# Fitting a nanobody to a strand of VEGF receptor 3

An exposed β-strand poses a mixed chemical problem: its backbone offers hydrogen bonds, while its side chains can set charges right beside greasy surface. This site on vascular endothelial growth factor receptor 3 from Geodia barretti combined such a strand with neighboring helices and loops. All structures and binding outcomes here were computed, and none was measured.

Target: MAVERGSEGYYRVASGKTEKVPVKWMAPESIEDHIYTHKTDVWSFGVTCWEVFTCGAVPYPGLNPLNVPRELKLGRRLERPSSAVCSDEIWSMLLRCWSDDPKDQPNFPTLMEILFNLSGQ

Starting nanobody: QVKLEESGGGSVQAGGSLRLSCAASGHISDEYIMGWFRQVPGKEREGVARIDSPSGITWYADSVRDRFTISQDNAKNTVYLQMNSLKLEDTAIYYCTLSYVDDDDDLWLWIVWGQGTQVTVSS

Here is the predicted structure of the unmutated complex.
């Protein structure tokens, strides 16, 4: 996801190069320490799901990207979508995707099971 | 565009000290973060220290806390990383960074990377 292709900042030598980073979709450890794991993917998946349930709303409207890691560490999270399709169970799933400790975040098999059961299939 | 120039790297024995400098030139926004990442060849880059401008809030990786100090000059165009009590594991290429937000777009964090400076700690 750190867009290694097609981005001028990613494929140039790191010397004097500029890259742009979508921090509002990234787990705090990815922003601060360049750590990328299946759990940072879970965090980002949660933000993408939130976008779906809000019909494409922008995460953290008005929050300066420079302040995102600090705000997340202080407990700031995305707000619950108003859509009736975003049930209490879906919302609880999303909140777990954004747990402070990656160990408390679900893995993808768990997420897929939750979503499958909610679809009634 | 913003350019970064690192200096102050080199070789030192364990327990010694080095001071890195990073000078920024070009158009710099009113709010930005400067700092350092480091990379051991063949491994992922990791954050070392950062300082927010203009607030002056600092952050340090746990591995360097209490040994490294980041600071800015009065003009806030140059940052320094004072590295004390250096250990063998501090050996790496140190990259200065400057992060900012484009006034027209609050979705992206822009990060400028310096050329890197080698720090080598020997026993």
């Amino acid at each position: 996801m750190a867009v290694e292709r097609g981005s001028e900042g990613y494929y140039r030598v790191a010397s004097g190069k500029t890259e742009k980073v979508p921090v509002k979709w990234m787990a705090p450890e990815s922003i601060e320490d360049h750590i990328y794991t299946h759990k940072t993917d879970v965090w980002s998946f949660g933000v993408t799901c939130w976008e779906v349930f809000t019909c494409g709303a922008v995460p953290y409207p008005g929050l300066n990207p420079l302040n995102v890691p600090r705000e997340l560490k202080l407990g700031r999270r995305l707000e619950r979508p108003s859509s009736a399709v975003c049930s209490d169970e879906i919302w609880s799933m999303l909140l777990r995707c954004w747990s402070d400790d990656p160990k408390d975040q679900p893995n993808f098999p768990t997420l897929m099971e939750i979503l499958f059961n909610l679809s009634g299939q | 565009q913003v350019k970064l120039e690192e200096s102050g790297g080199g070789s030192v024995q364990a327990g010694g000290s080095l001071r890195l400098s990073c000078a920024a030139s070009g158009h710099i926004s009113d709010e930005y973060i400067m700092g350092w990442f480091r990379q051991v060849p063949g491994k992922e880059r990791e954050g070392v220290a950062r300082i927010d401008s203009p607030s002056g809030i600092t952050w340090y990786a746990d591995s360097v806390r209490d040994r490294f100090t980041i600071s800015q000059d009065n003009a806030k165009n140059t940052v320094y990383l004072q590295m004390n009590s250096l250990k063998l594991e501090d050996t790496a290429i140190y990259y200065c960074t400057l992060s900012y937000v484009d006034d027209d777009d609050d979705l992206w964090l822009w990060i400028v990377w310096g050329q890197g400076t080698q720090v080598t700690v020997s026993s």

Numbering runs sequentially along each chain, without an antibody scheme. Initially, the binder's CDR3 and adjoining framework paired with the backbone of target Lys17, Glu19 and Val21. CDR3 also covered target Pro65 and Leu66. Each design was compared with the baseline, meaning the best design so far.

## D106Y and W108Q

Binder Asp106 held target Lys24 through a salt bridge and a backbone hydrogen bond, while binder Trp108 lay against target Lys20, Val21 and Pro22. Replacing both was predicted to weaken binding. Tyr106 lost both bonds, and Gln108 rested only on Lys20. Losing either the charge or the aromatic surface could explain the result.

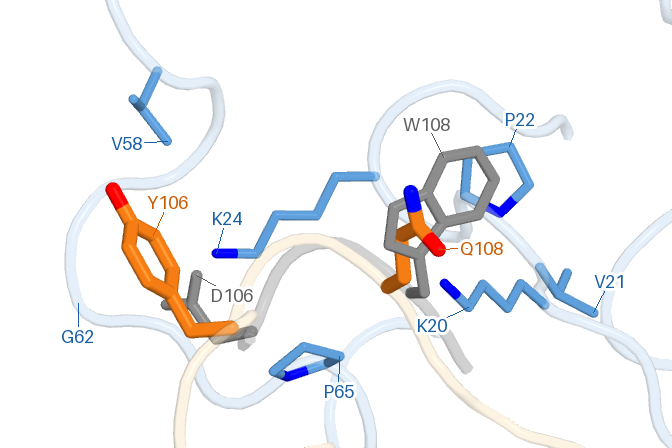
D106Y and W108Q near target Lys20, Val21, Pro22 and Lys24, with old side chains gray, new ones orange and target residues blue. Only one of the repeated predictions is pictured each time, with dashes for its possible hydrogen bonds; the text goes by what most predictions agree on, which may be fewer bonds.

## L107S and L109I

Binder Leu107 only grazed the target, whereas Leu109 paired with target Val21's backbone and touched Val23, Pro65 and Leu66. This design was predicted to strengthen binding and became the baseline. Ser107 bonded backbone to backbone with target Val23 and met Lys24 and Trp25, while Ile109 added packing against Val21. A small residue and a strand-favoring branched one may together have extended the pairing.

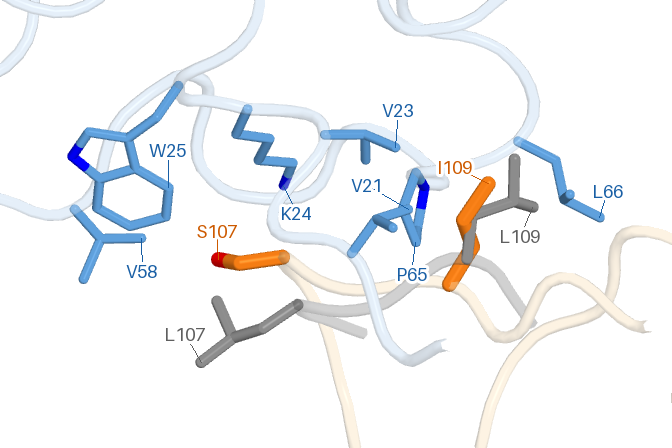
L107S and L109I with target Val21, Val23, Lys24 and Trp25.

## I33E and I111N

In CDR1, Ile33 touched target Leu66; in CDR3, Ile111 touched target Val21 and paired with Glu19's backbone. The substitutions were predicted to weaken binding greatly. No reliable pose emerged, so the reason is an inference: polar groups are costly to bury against hydrophobic surface.

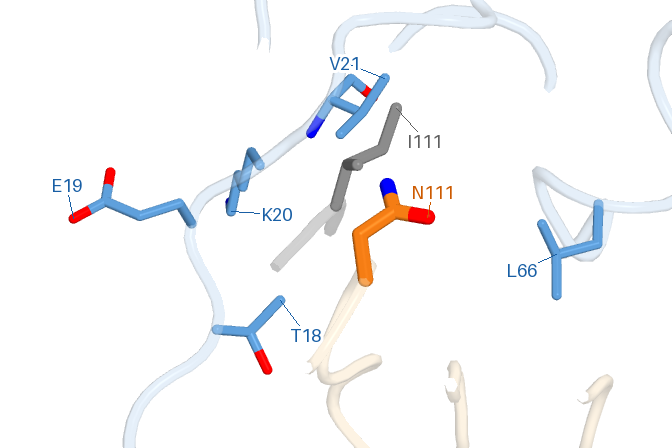
I111N with target Glu19, Val21 and Leu66.

## Y100V and D106Q

Binder Tyr100 skimmed target Leu66, and Asp106 bonded to target Lys24 and the backbone of Gly62. Binding was predicted to weaken. Val100 remained peripheral, while neutral Gln106 only brushed Lys24 and Pro65. Its missing bonds were the likeliest cause, although other contacts also shifted.

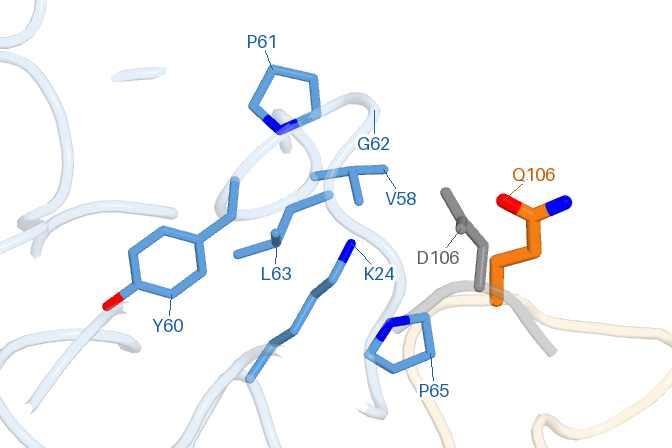
D106Q with target Lys24, Gly62 and Pro65.

## I57L, D102N and D105W

Binder Ile57 lightly touched target Arg70, Asp102 had no stable partner, and Asp105 formed a salt bridge with target Lys20. Together, the substitutions were predicted to weaken binding. Leu57 settled against Arg70, Asn102 stayed free, and Trp105 reached target Asn64 and Pro65. However, binder Asp106 lost its bonds to Lys24, suggesting that its bulky new neighbor had disturbed the loop.

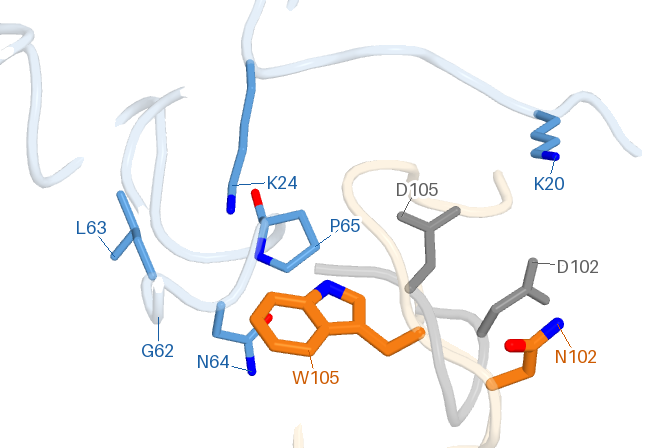
D102N and D105W with target Lys20, Lys24, Asn64 and Pro65.

## R50L, D106E and I109H

Binder Arg50 formed salt bridges with target Glu32 and Asp33, Asp106 held target Lys24, and Ile109 sat among target Val21, Val23, Pro65 and Leu66. This combination was predicted to weaken binding sharply, and the nanobody could not be placed with confidence. Removing arginine's charge or putting histidine into a greasy patch may have been responsible, but neither was tested alone.

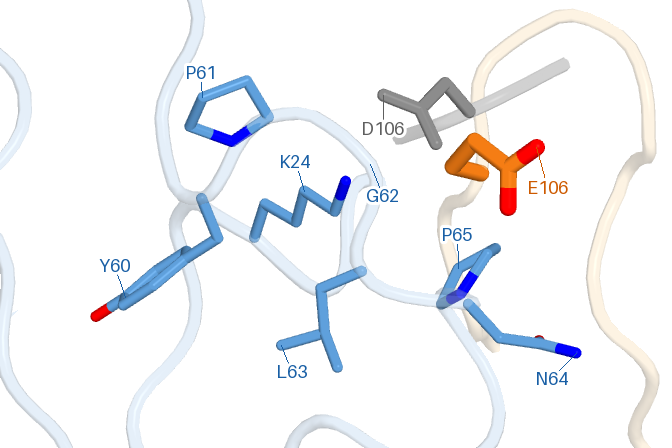
D106E, overlaid on the baseline pose, with target Lys24 and Gly62.

## I57E and V112E

Binder Ile57 scarcely reached target Arg70, and Val112 grazed target Lys17 and Thr18. The glutamates were predicted to weaken binding. Yet Glu57 gained a salt bridge to Arg70, and Glu112 a hydrogen bond to Thr18. The contacts did not explain this outcome.

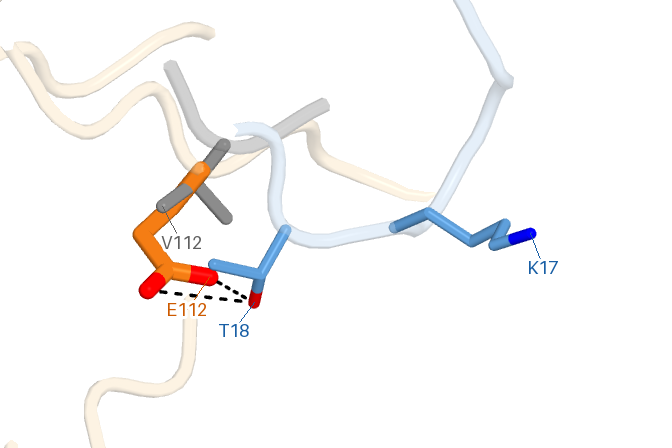
V112E with target Lys17 and Thr18.

## D106E and I111N

These substitutions changed the binder's acidic partner for target Lys24 and the isoleucine resting on target Val21. They were predicted to weaken binding severely, leaving no dependable pose. Both designs containing Asn111 had now lost their pose, hinting that a polar amide suited this position poorly.

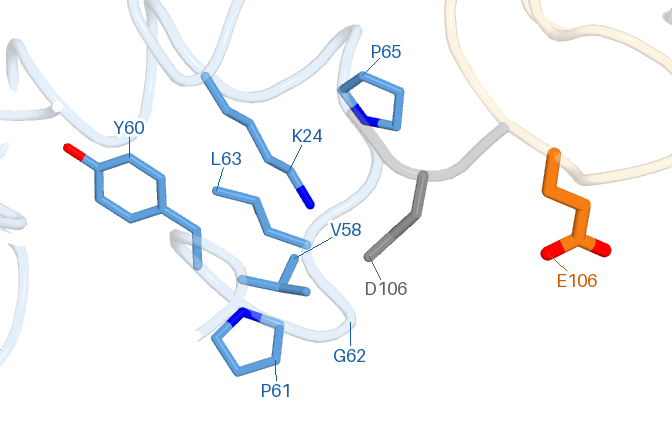
D106E, superimposed on the baseline pose, with target Lys24, Gly62 and Pro65.

## S99R and W108Y

Binder Ser99 made only glancing contact with target Leu66, while Trp108 covered target Lys20, Val21 and Pro22. The pair was predicted to strengthen binding and was carried forward. Arg99 hydrogen-bonded to the backbone of target Ile31 and Glu32, and Tyr108 kept tryptophan's contacts. Arginine's reach plausibly added an attachment while the smaller ring sufficed.

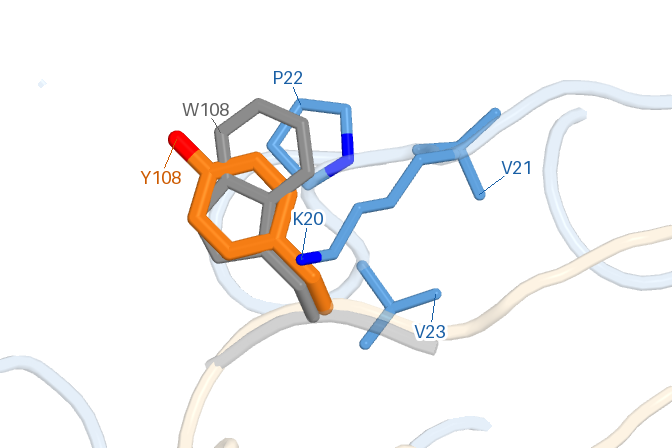
W108Y with target Lys20, Val21 and Pro22.

## I109L, W110E and I111L

Binder Ile109 and Ile111 both touched target Val21, and Trp110 spanned target Thr18, Glu19 and Lys20. Changing this stretch was predicted to weaken binding. Leu111 kept its contacts, and Glu110 traded some packing for a salt bridge with Lys20. Leu109 no longer packed against Val21, and binder Ser107 lost its backbone bond to target Val23, so the strand pairing may have frayed.

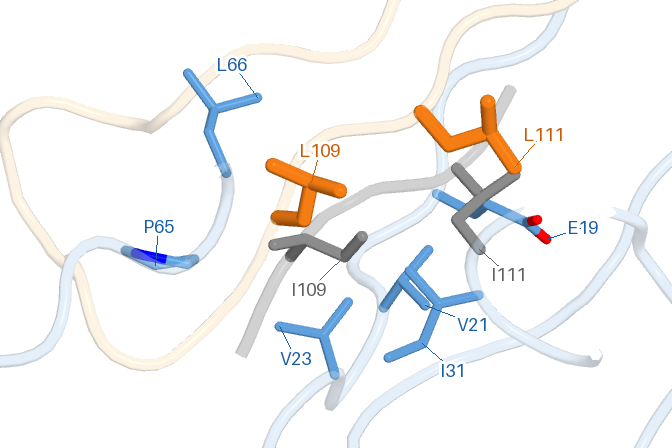
I109L and I111L with target Glu19, Val21 and Val23.

## V101F, D105E and D106E

Binder Val101 touched target Pro65 and Leu66, while Asp105 and Asp106 paired with target Lys20 and Lys24, respectively. Predicted binding was essentially unchanged, and the baseline stayed. Phe101 added contact with target Asn64, and both glutamates preserved the salt bridges. Charge apparently mattered more than length at 106, making D106E an unlikely cause of the earlier lost poses.

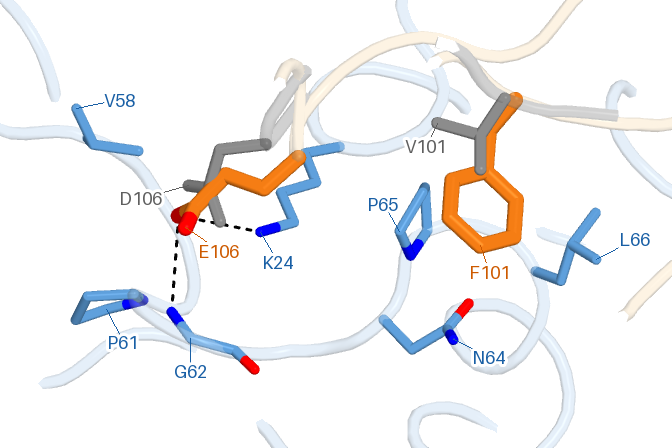
V101F and D106E with target Lys24, Asn64, Pro65 and Leu66.

## D52Y, V101A and I111L

Binder Asp52 formed a salt bridge with target Arg70, Val101 lay on target Pro65 and Leu66, and Ile111 met target Glu19 and Val21. The design was predicted to strengthen binding and became the baseline. Tyr52 gave up the bridge, Ala101 kept only Pro65, and Leu111 preserved isoleucine's contacts. Binder Asp105 also lost its bridge to target Lys20. These bridges seemed dispensable, but the contacts left the gain unexplained.

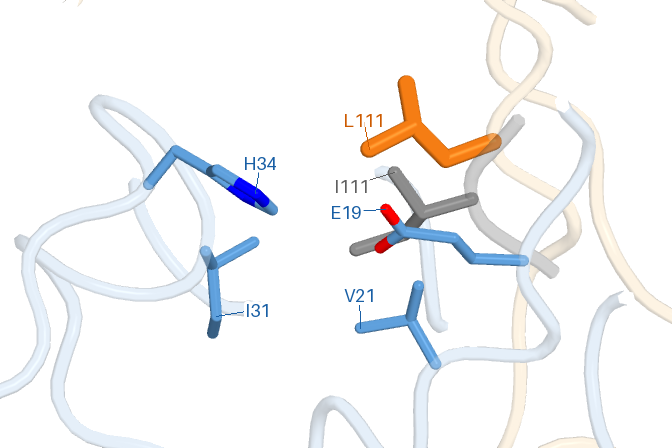
I111L with target Glu19, Val21, Ile31 and His34.

## P54E and Y100Q

Binder Pro54 had no lasting target contact, and Tyr100 only brushed target Leu66. The substitutions left predicted binding about the same and were not kept. Both new residues stayed similarly detached, probably explaining the tolerance.

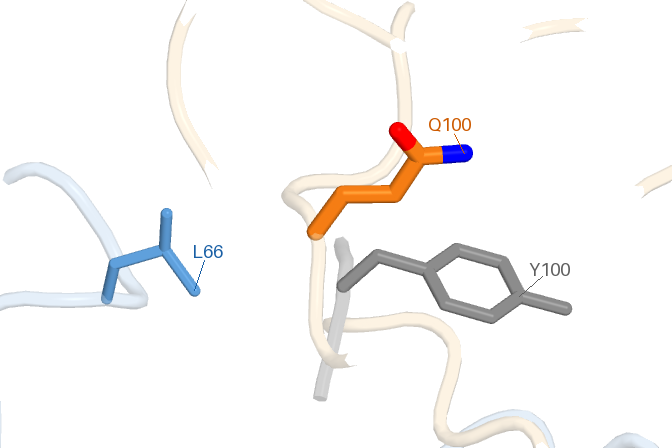
Y100Q with target Leu66.

## Y100V and L111F

Binder Tyr100 bordered target Leu66, while Leu111 paired with target Glu19 and touched Val21. Predicted binding hardly moved, so the baseline remained. Val100 stayed marginal, and Phe111 retained the backbone bond without the Val21 packing. Hydrophobic character at 111 may have mattered more than that particular contact.

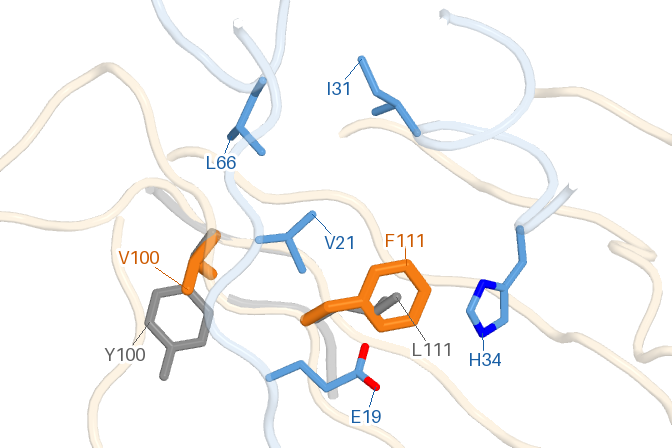
Y100V and L111F with target Glu19, Val21 and Leu66.

## S107G and I109L

Binder Ser107 paired with target Val23 and touched Lys24 and Trp25, while Ile109 occupied the hydrophobic patch beside target Val21. These substitutions were predicted to weaken binding. Gly107 made backbone bonds but lost serine's packing, Leu109 lost packing against Val21, and binder Asp106 lost its backbone bond to Lys24. A more flexible, less snug loop was a plausible cause.

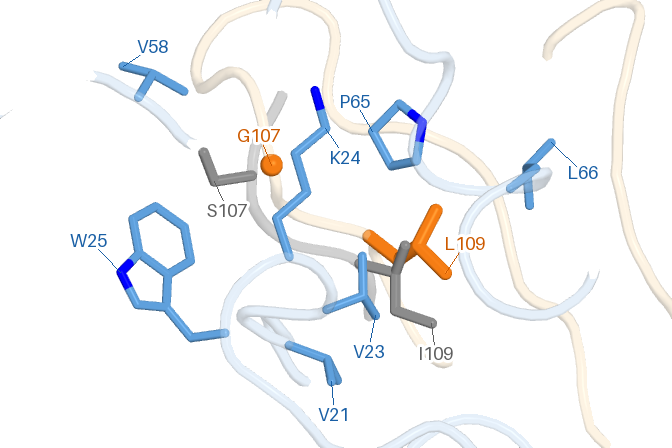
S107G and I109L with target Val21, Val23, Lys24 and Trp25.

## The final design: D52Y, S99R, V101A, L107S, W108Y, L109I and I111L

The best design carried these substitutions, which together were predicted to strengthen binding greatly over the start, with a confidently modelled interface.

Final nanobody: QVKLEESGGGSVQAGGSLRLSCAASGHISDEYIMGWFRQVPGKEREGVARIYSPSGITWYADSVRDRFTISQDNAKNTVYLQMNSLKLEDTAIYYCTLRYADDDDDSYIWLVWGQGTQVTVSS

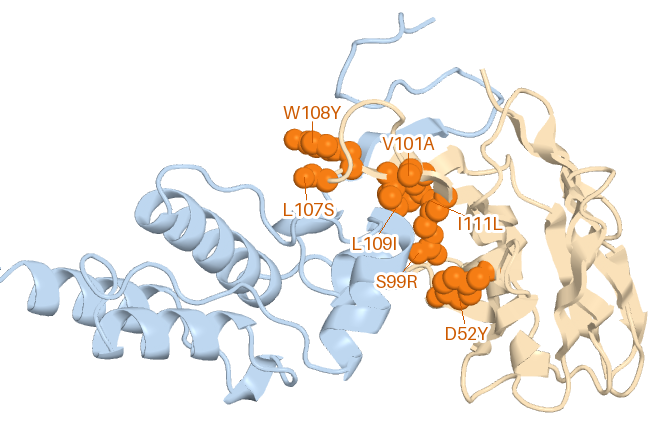
The final complex, with the target pale blue, the binder pale orange and substituted side chains as orange spheres.

## What this target wanted

The predictions favored a binder strand whose residues 107, 109, 111 and 113 paired with the backbone of target Val23, Val21, Glu19 and Lys17. Along the binder, they favored an acid at 106 for target Lys24, serine at 107, an aromatic ring at 108, isoleucine at 109, tryptophan at 110 and a hydrophobic residue at 111. Around this core, binder Arg50 and Arg99 engaged target Glu32 and Ile31, binder Ile33 covered target Leu66, and binder Phe37 and Trp113 met target His34. Binder positions 54, 100 and 101 tolerated variety.

The predictions disfavored polar replacements at binder 33, 109 and 111, a neutral residue at 106, and bulk at 105. New salt bridges did not guarantee improvement. Because substitutions always came in groups, each preference remains an inference.